An arginine on a helix of the target, a DUF2218 domain-containing protein from Chromohalobacter, offered a binder both a charged tip to pair with and a long stem to pack against. Around it lay a histidine-rich helical surface and an acidic loop. The binder was a nanobody of 124 residues, numbered here sequentially and not by an antibody scheme. All structures and binding effects were computed, not measured.

Target sequence: MPVSHAVVPTTSGSRYINRLCKHWQHKLNVAHDEHQGRVEFDTGVCRLRAEPDALHLSLEAVDAEAREHLEHVVAVHLVRMASREDVDVAWRRDDA

Starting nanobody: EVQLVESGGGVVQPGGSLRLSCAASGFTVSRYEMAWVRQAPGKGPEWVSSIFPDLNDILYADSVKGRFTISRDNSKNTLYLQMNSLRPEDTALYYCARGRKPVVRRRGNLFDYSSQGTLVTVSS

In the starting model that arginine, R80, formed a salt bridge with the binder's E33 and lay against its W47, L59, L110 and F111. The nanobody's second binding loop, CDR2, faced target residues H23, W24, K27 and H77, while its third, CDR3, reached target H72 and D86. Each mutant was made from and compared with the best design so far, called the reference, which at first was this one.

For the mutant with N to Y at position 56 and I to A at position 58, both in CDR2, predicted binding deteriorated. The backbone of N56 had hydrogen-bonded to target K27, and I58 had only grazed target H23. The mutant could not be placed reliably, and neither change could be blamed separately.

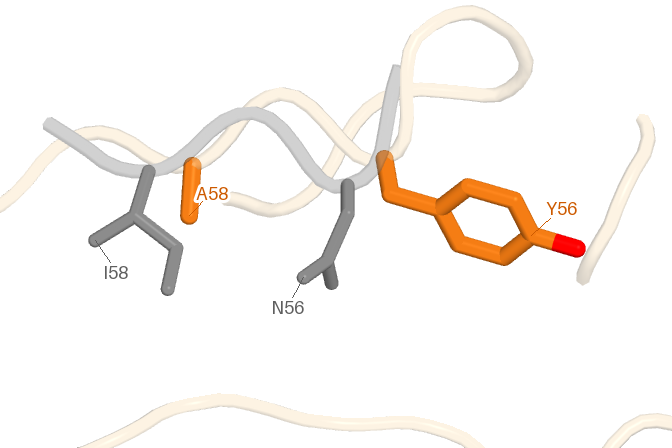
N to Y at position 56 and I to A at position 58, with no target residue near enough to draw; close-ups show old side chains in gray, new ones in orange and target residues in blue. In every panel, a dashed line is a polar contact in that particular model; the text goes by what most predictions agree on, which may be fewer bonds.

Taken on its own, D to S at position 57 was predicted to disfavor binding strongly. The aspartate had hydrogen-bonded to target H23, W24 and H77 and formed a salt bridge with K27. Serine, shorter and uncharged, probably could not satisfy that cluster of donors, and no dependable complex emerged.

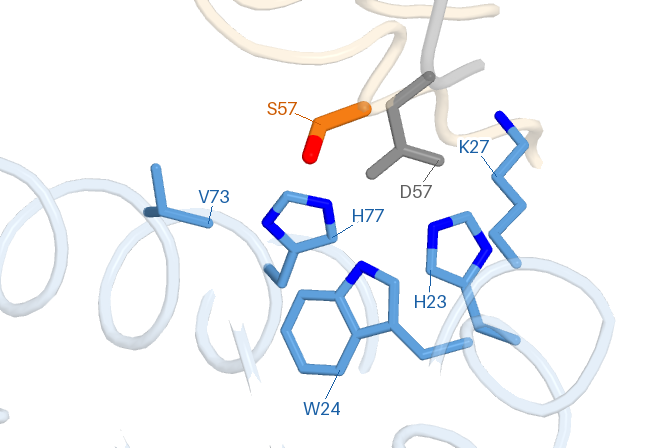
D to S at position 57, with target H23, W24, K27 and H77.

E to Y at position 33, in CDR1, with L to F at position 55 was a probable wash in the model. Y33 replaced the salt bridge to target R80 with a hydrogen bond and packed against H72 and V76. F55 kept the leucine's contacts with target K27 and L28 and added W24. Elsewhere, binder D54 and R100 gained contacts with target H69 and H72, respectively, while binder F111 left R80. Gains and losses may have cancelled, and the reference stood.

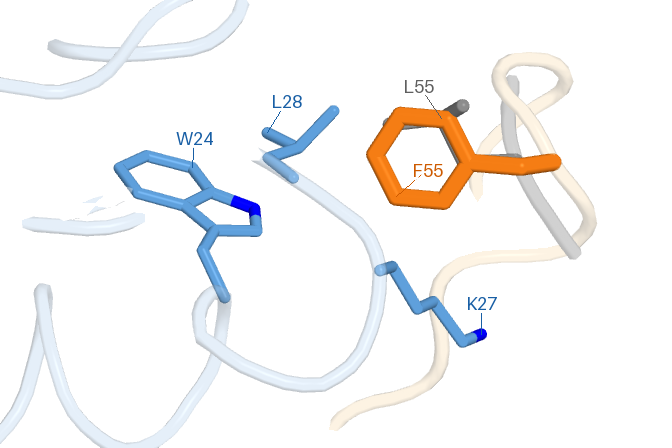
L to F at position 55, with target W24, K27 and L28.

Following L to N at position 59 and P to R at position 102, the modelled complex showed greatly impaired binding. L59, just past CDR2, had rested against target H23, H77 and R80, whereas P102 in CDR3 had no steady partner. The new arrangement was uncertain, but lost nonpolar packing at 59 was a plausible cause.

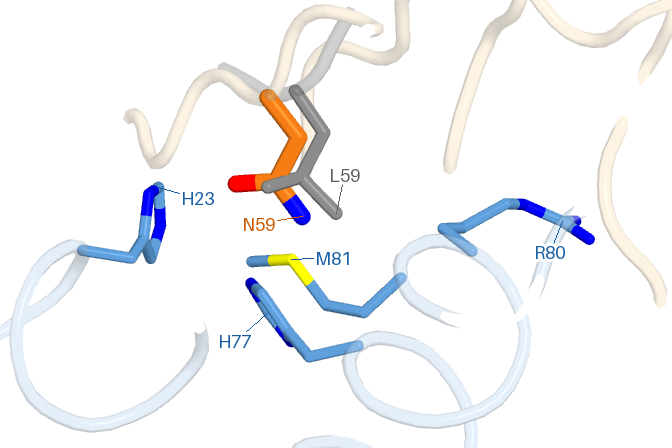
L to N at position 59, with target H23, H77, R80 and M81.

The E to H substitution at position 33 reduced predicted affinity. It removed the charge that paired with target R80 and left no trustworthy structure. Since uncharged tyrosine had been tolerated here alongside another change, the missing salt bridge was probably not the whole explanation.

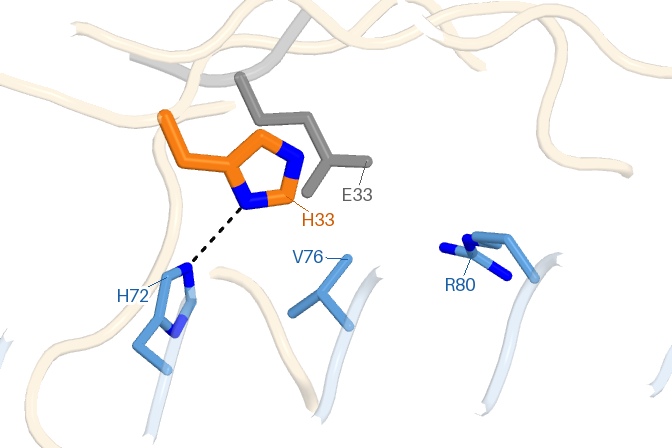
E to H at position 33, with target H72, V76 and R80.

With F to L at position 52 and N to W at position 56, the binder was expected to be looser than the reference. The F52 ring had covered target V76 and H77. Leucine may have filled that space less well, or tryptophan may have crowded the loop near target K27; the model was too uncertain to say.

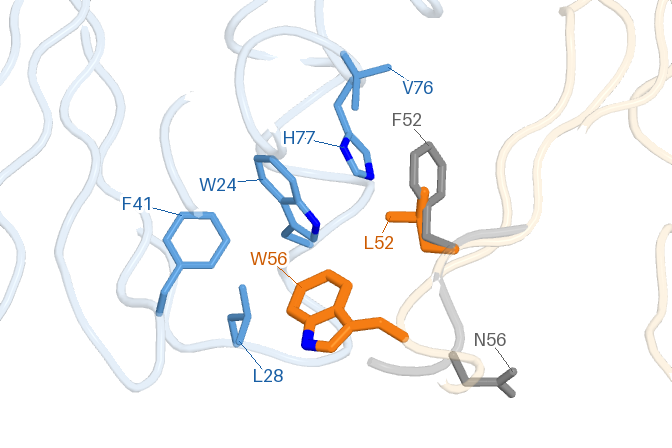
F to L at position 52 and N to W at position 56, laid onto the reference pose, with target W24, L28, F41, V76 and H77.

For E to Q at position 33 with D to Q at position 54, computed binding deteriorated sharply. Neutral amides replaced the acids that had engaged target R80 and H69, respectively. No credible placement resulted, and the cost of each change remained unresolved.

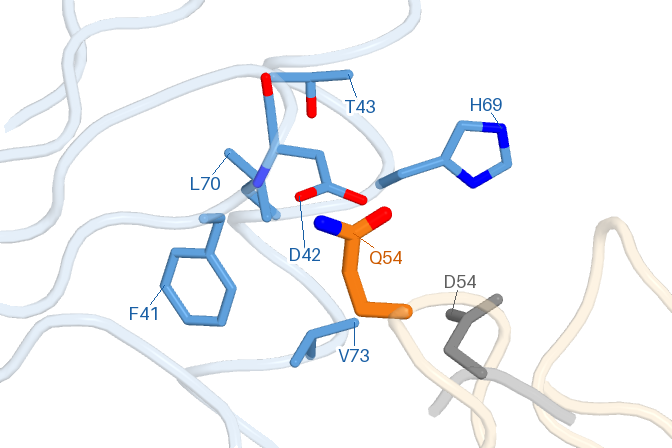
D to Q at position 54, with target F41, D42, H69 and V73.

By itself, L to Y at position 59 appeared in the model to disfavor binding heavily. The leucine had fitted among target H23, H77 and R80, and the tyrosine mutant found no settled position. Together with the asparagine result, this suggested a site suited to a nonpolar side chain of moderate size.

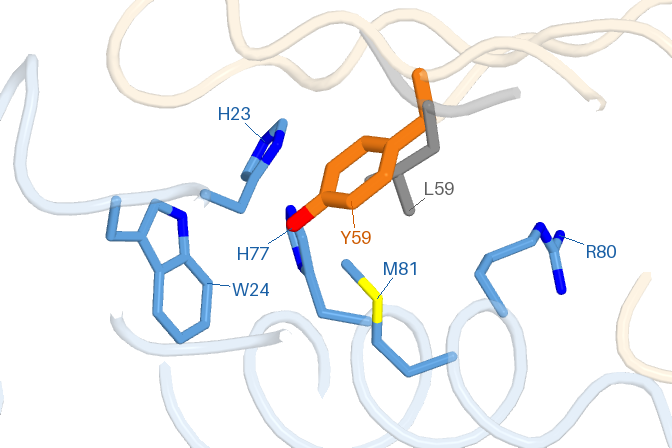
L to Y at position 59, with target H23, W24, H77 and R80.

N to K at position 56 with V to N at position 103 brought a large predicted impairment. Lysine put a positive charge near target K27, and asparagine made polar a CDR3 residue that had packed against target H72. Either could have hurt, but there was no reliable structure to check.

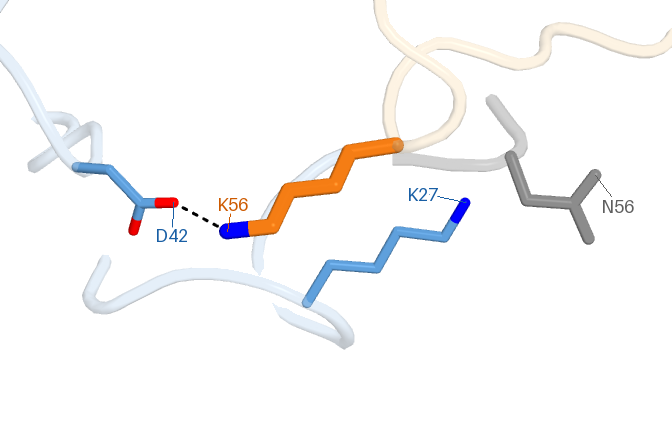
N to K at position 56, with target K27 and D42.

After E to D at position 33 and L to H at position 59, the complex showed much weaker computed binding. The acid facing target R80 became shorter, and a polar ring replaced the leucine beside target H23 and H77. Although the geometry was unresolved, the result matched those of earlier mutants lacking L59.

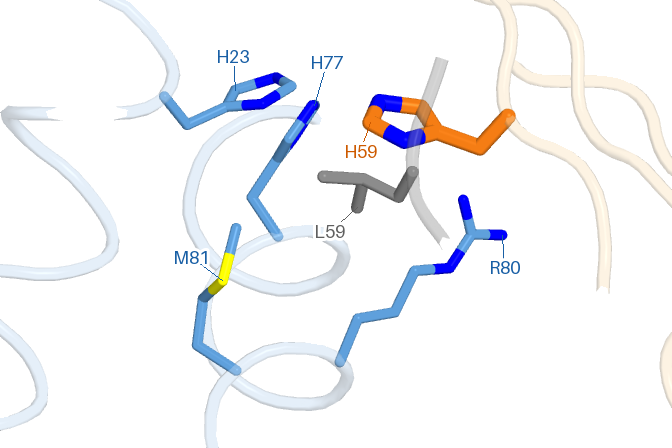
L to H at position 59, with target H23, H77, R80 and M81.

Changing A to E at position 35 and F to P at position 111 was about neutral for predicted affinity. Position 35, just past CDR1, had made no steady contact, but now formed a salt bridge with target R80 as binder E33 lost its own. The nanobody shifted, P111 lacked the phenylalanine's packing on R80, and binder L110 left target V79. One bridge had apparently just replaced another, and neither change was kept.

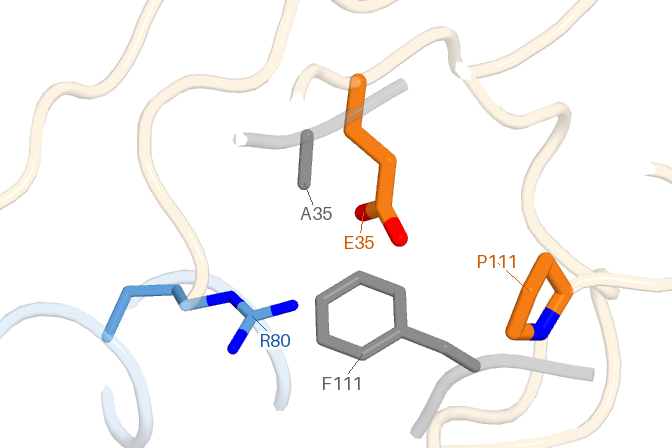
A to E at position 35 and F to P at position 111, with target R80.

With E to D at position 33 and V to K at position 103, the binder was predicted to be tighter than the reference. D33 gave up the bridge to target R80 and hydrogen-bonded to H72, where the valine had packed; K103 had no steady partner. Binder V104 gained a backbone-to-backbone hydrogen bond with target W91, and binder R105 a salt bridge with target D88. Binder D54 also settled against target H69, while binder F111 loosened from R80. The benefit may have come partly from a rearranged CDR3, and both changes passed into the new reference.

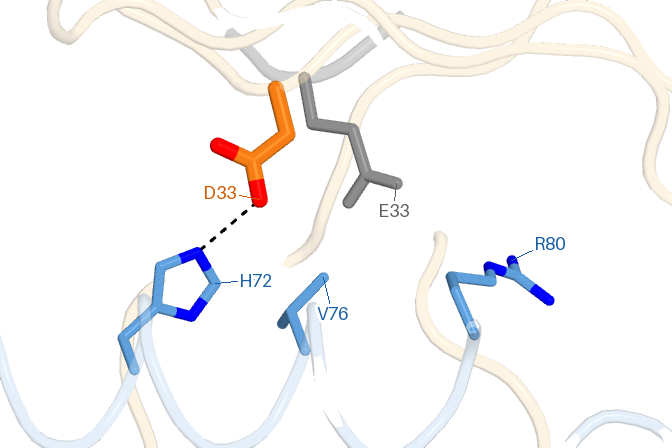
E to D at position 33, with target H72, V76 and R80.

For the V to E mutant at position 104, predicted binding persisted about unchanged. The backbone bond to target W91 disappeared, as did binder R106's packing on target A75 and its backbone bond to V89. The contacts did not explain why this cost so little. Valine stayed.

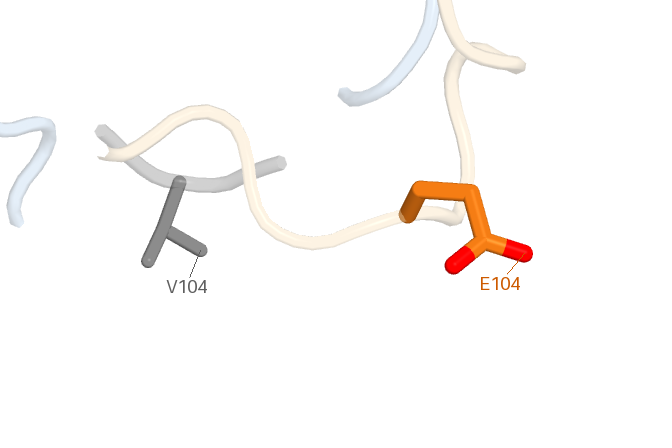
V to E at position 104, with the old binder laid onto the new pose and no target residue near enough to draw.

Taken together, F to A at position 52 and R to Y at position 100 were computed to disfavor binding strongly. R100 had only brushed target H72, whereas alanine removed the whole ring lying on target V76 and H77. That loss seemed the likelier cause, though the mutant gave no clear structure.

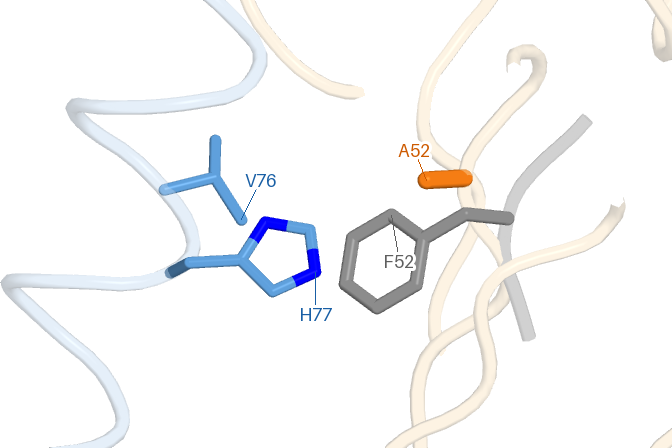
F to A at position 52, with target V76 and H77.

F to H at position 52 with D to Y at position 57 meant a severe predicted impairment. The ring over target V76 became more polar, and a bulky phenol replaced the carboxylate among target H23, W24 and H77. No convincing complex formed, consistent with the earlier result for serine at 57.

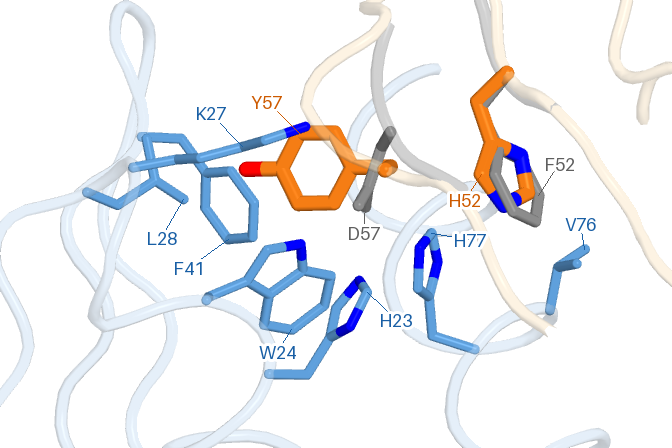
F to H at position 52 and D to Y at position 57, laid onto the reference pose, with target H23, W24, K27, V76 and H77.

Following F to M at position 52 and N to W at position 56, modelled binding fell steeply. N56 barely reached target K27 in this reference, and the mutant's contacts could not be assigned. Flexible methionine may have been a poor substitute for a flat ring on target V76 and H77, although position 52 had not been changed alone.

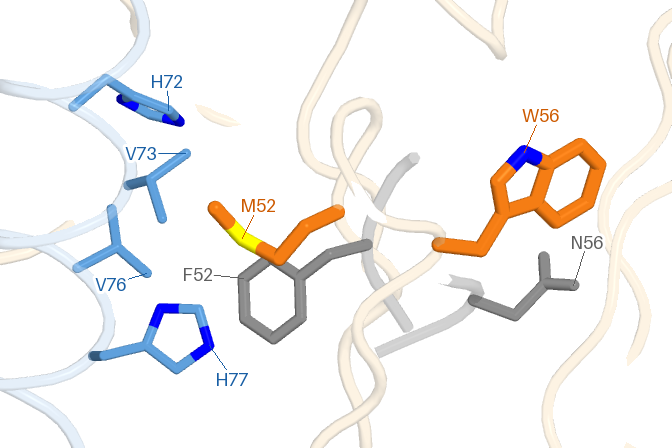
F to M at position 52 and N to W at position 56, with target H72, V73, V76 and H77.

Changing N to D at position 56 and P to G at position 102 greatly enhanced predicted affinity. D56 made a backbone hydrogen bond to target K27, whose positive charge may also have suited a nearby acid, although binder D57 lost its salt bridge there. Where proline had packed on target H72, glycine hydrogen-bonded to it through the backbone.

Glycine's flexibility may have let CDR3 settle differently. Binder V104 packed on target V76, binder R105 paired backbones with target V89, and binder R106 bonded to the backbone of target D86, while contacts with target W91 and A75 were lost. Both changes entered the reference, their separate shares unknown.

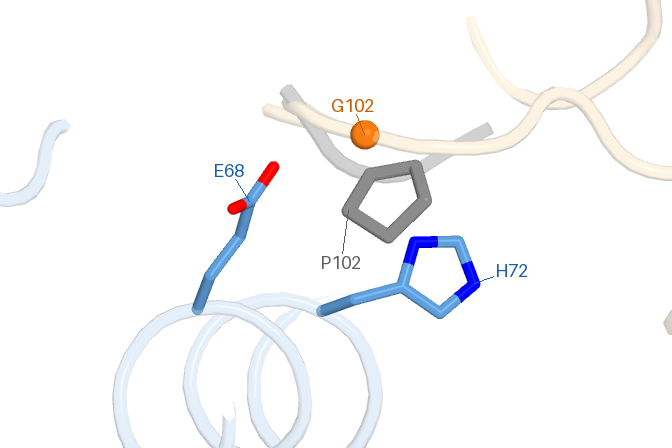
P to G at position 102, with target E68 and H72.

With F to V at position 111, the binder was expected to be tighter than the reference. Both side chains only skimmed target R80, and the mutant lost binder L59's packing on R80 and binder R106's salt bridge to target D88. The contacts therefore did not explain the gain. This mutant became the reference.

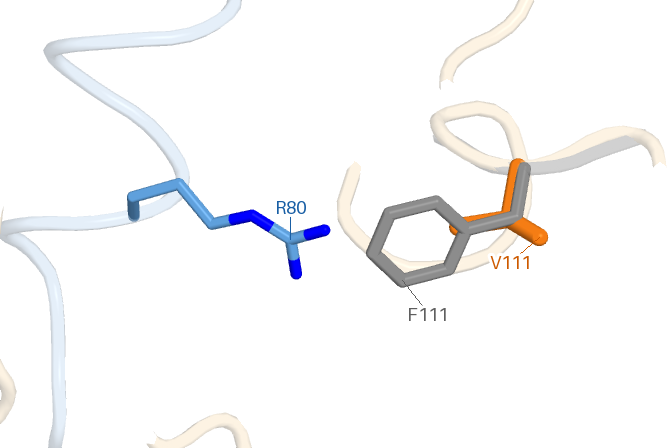
F to V at position 111, with target R80.

For L to Q at position 59 with R to F at position 105, predicted binding deteriorated drastically. L59 had packed on target H23 and H77, while R105 had paired with target D88 and lain along V89 and A90. Adding polarity at the first site and removing charge at the second could both have contributed. No secure placement was found, and the reference stood.

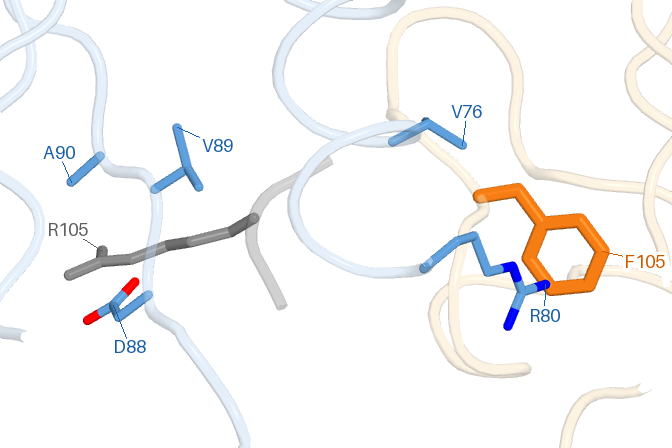
R to F at position 105, laid onto the reference pose, with target D88, V89 and A90.

The best design overall carried E to D at position 33, N to D at 56, P to G at 102, V to K at 103 and F to V at 111. It was predicted to bind far better than the start, with a confidently modelled interface.

Final nanobody: EVQLVESGGGVVQPGGSLRLSCAASGFTVSRYDMAWVRQAPGKGPEWVSSIFPDLDDILYADSVKGRFTISRDNSKNTLYLQMNSLRPEDTALYYCARGRKGKVRRRGNLVDYSSQGTLVTVSS

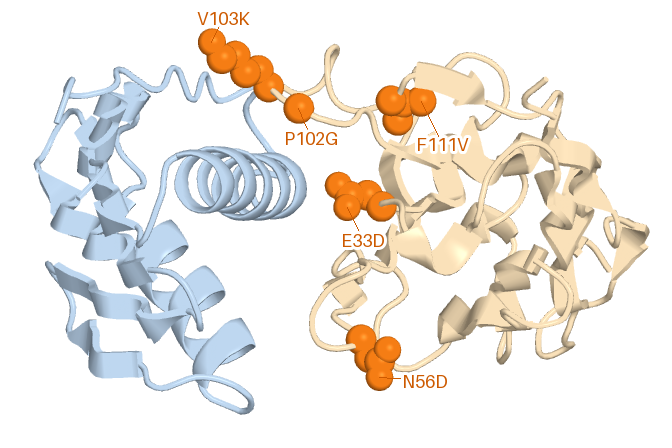
The whole final complex, with the target in pale blue, the binder in pale orange and side chains that differ from the start as orange spheres.

The predictions favored a binder with aspartate at 57, bonding to target H23, W24 and H77, and leucine at 59 packed beside it; single changes supported both. They also favored valine over phenylalanine at 111. Paired changes pointed to phenylalanine at 52 over target V76 and H77, aspartate at 56 near target K27, and aspartate at 33 and glycine at 102 bonding to target H72. In the best model, binder W47 and L110 packed against target R80 with no salt bridge to it, and the binder's arginines at 105 to 107 followed the target's acidic loop. The changes to avoid, by these predictions, were removing the acid at 57, placing polar or aromatic residues at 59 and, less certainly, replacing the phenylalanine at 52 or putting a bulky or positive side chain at 56.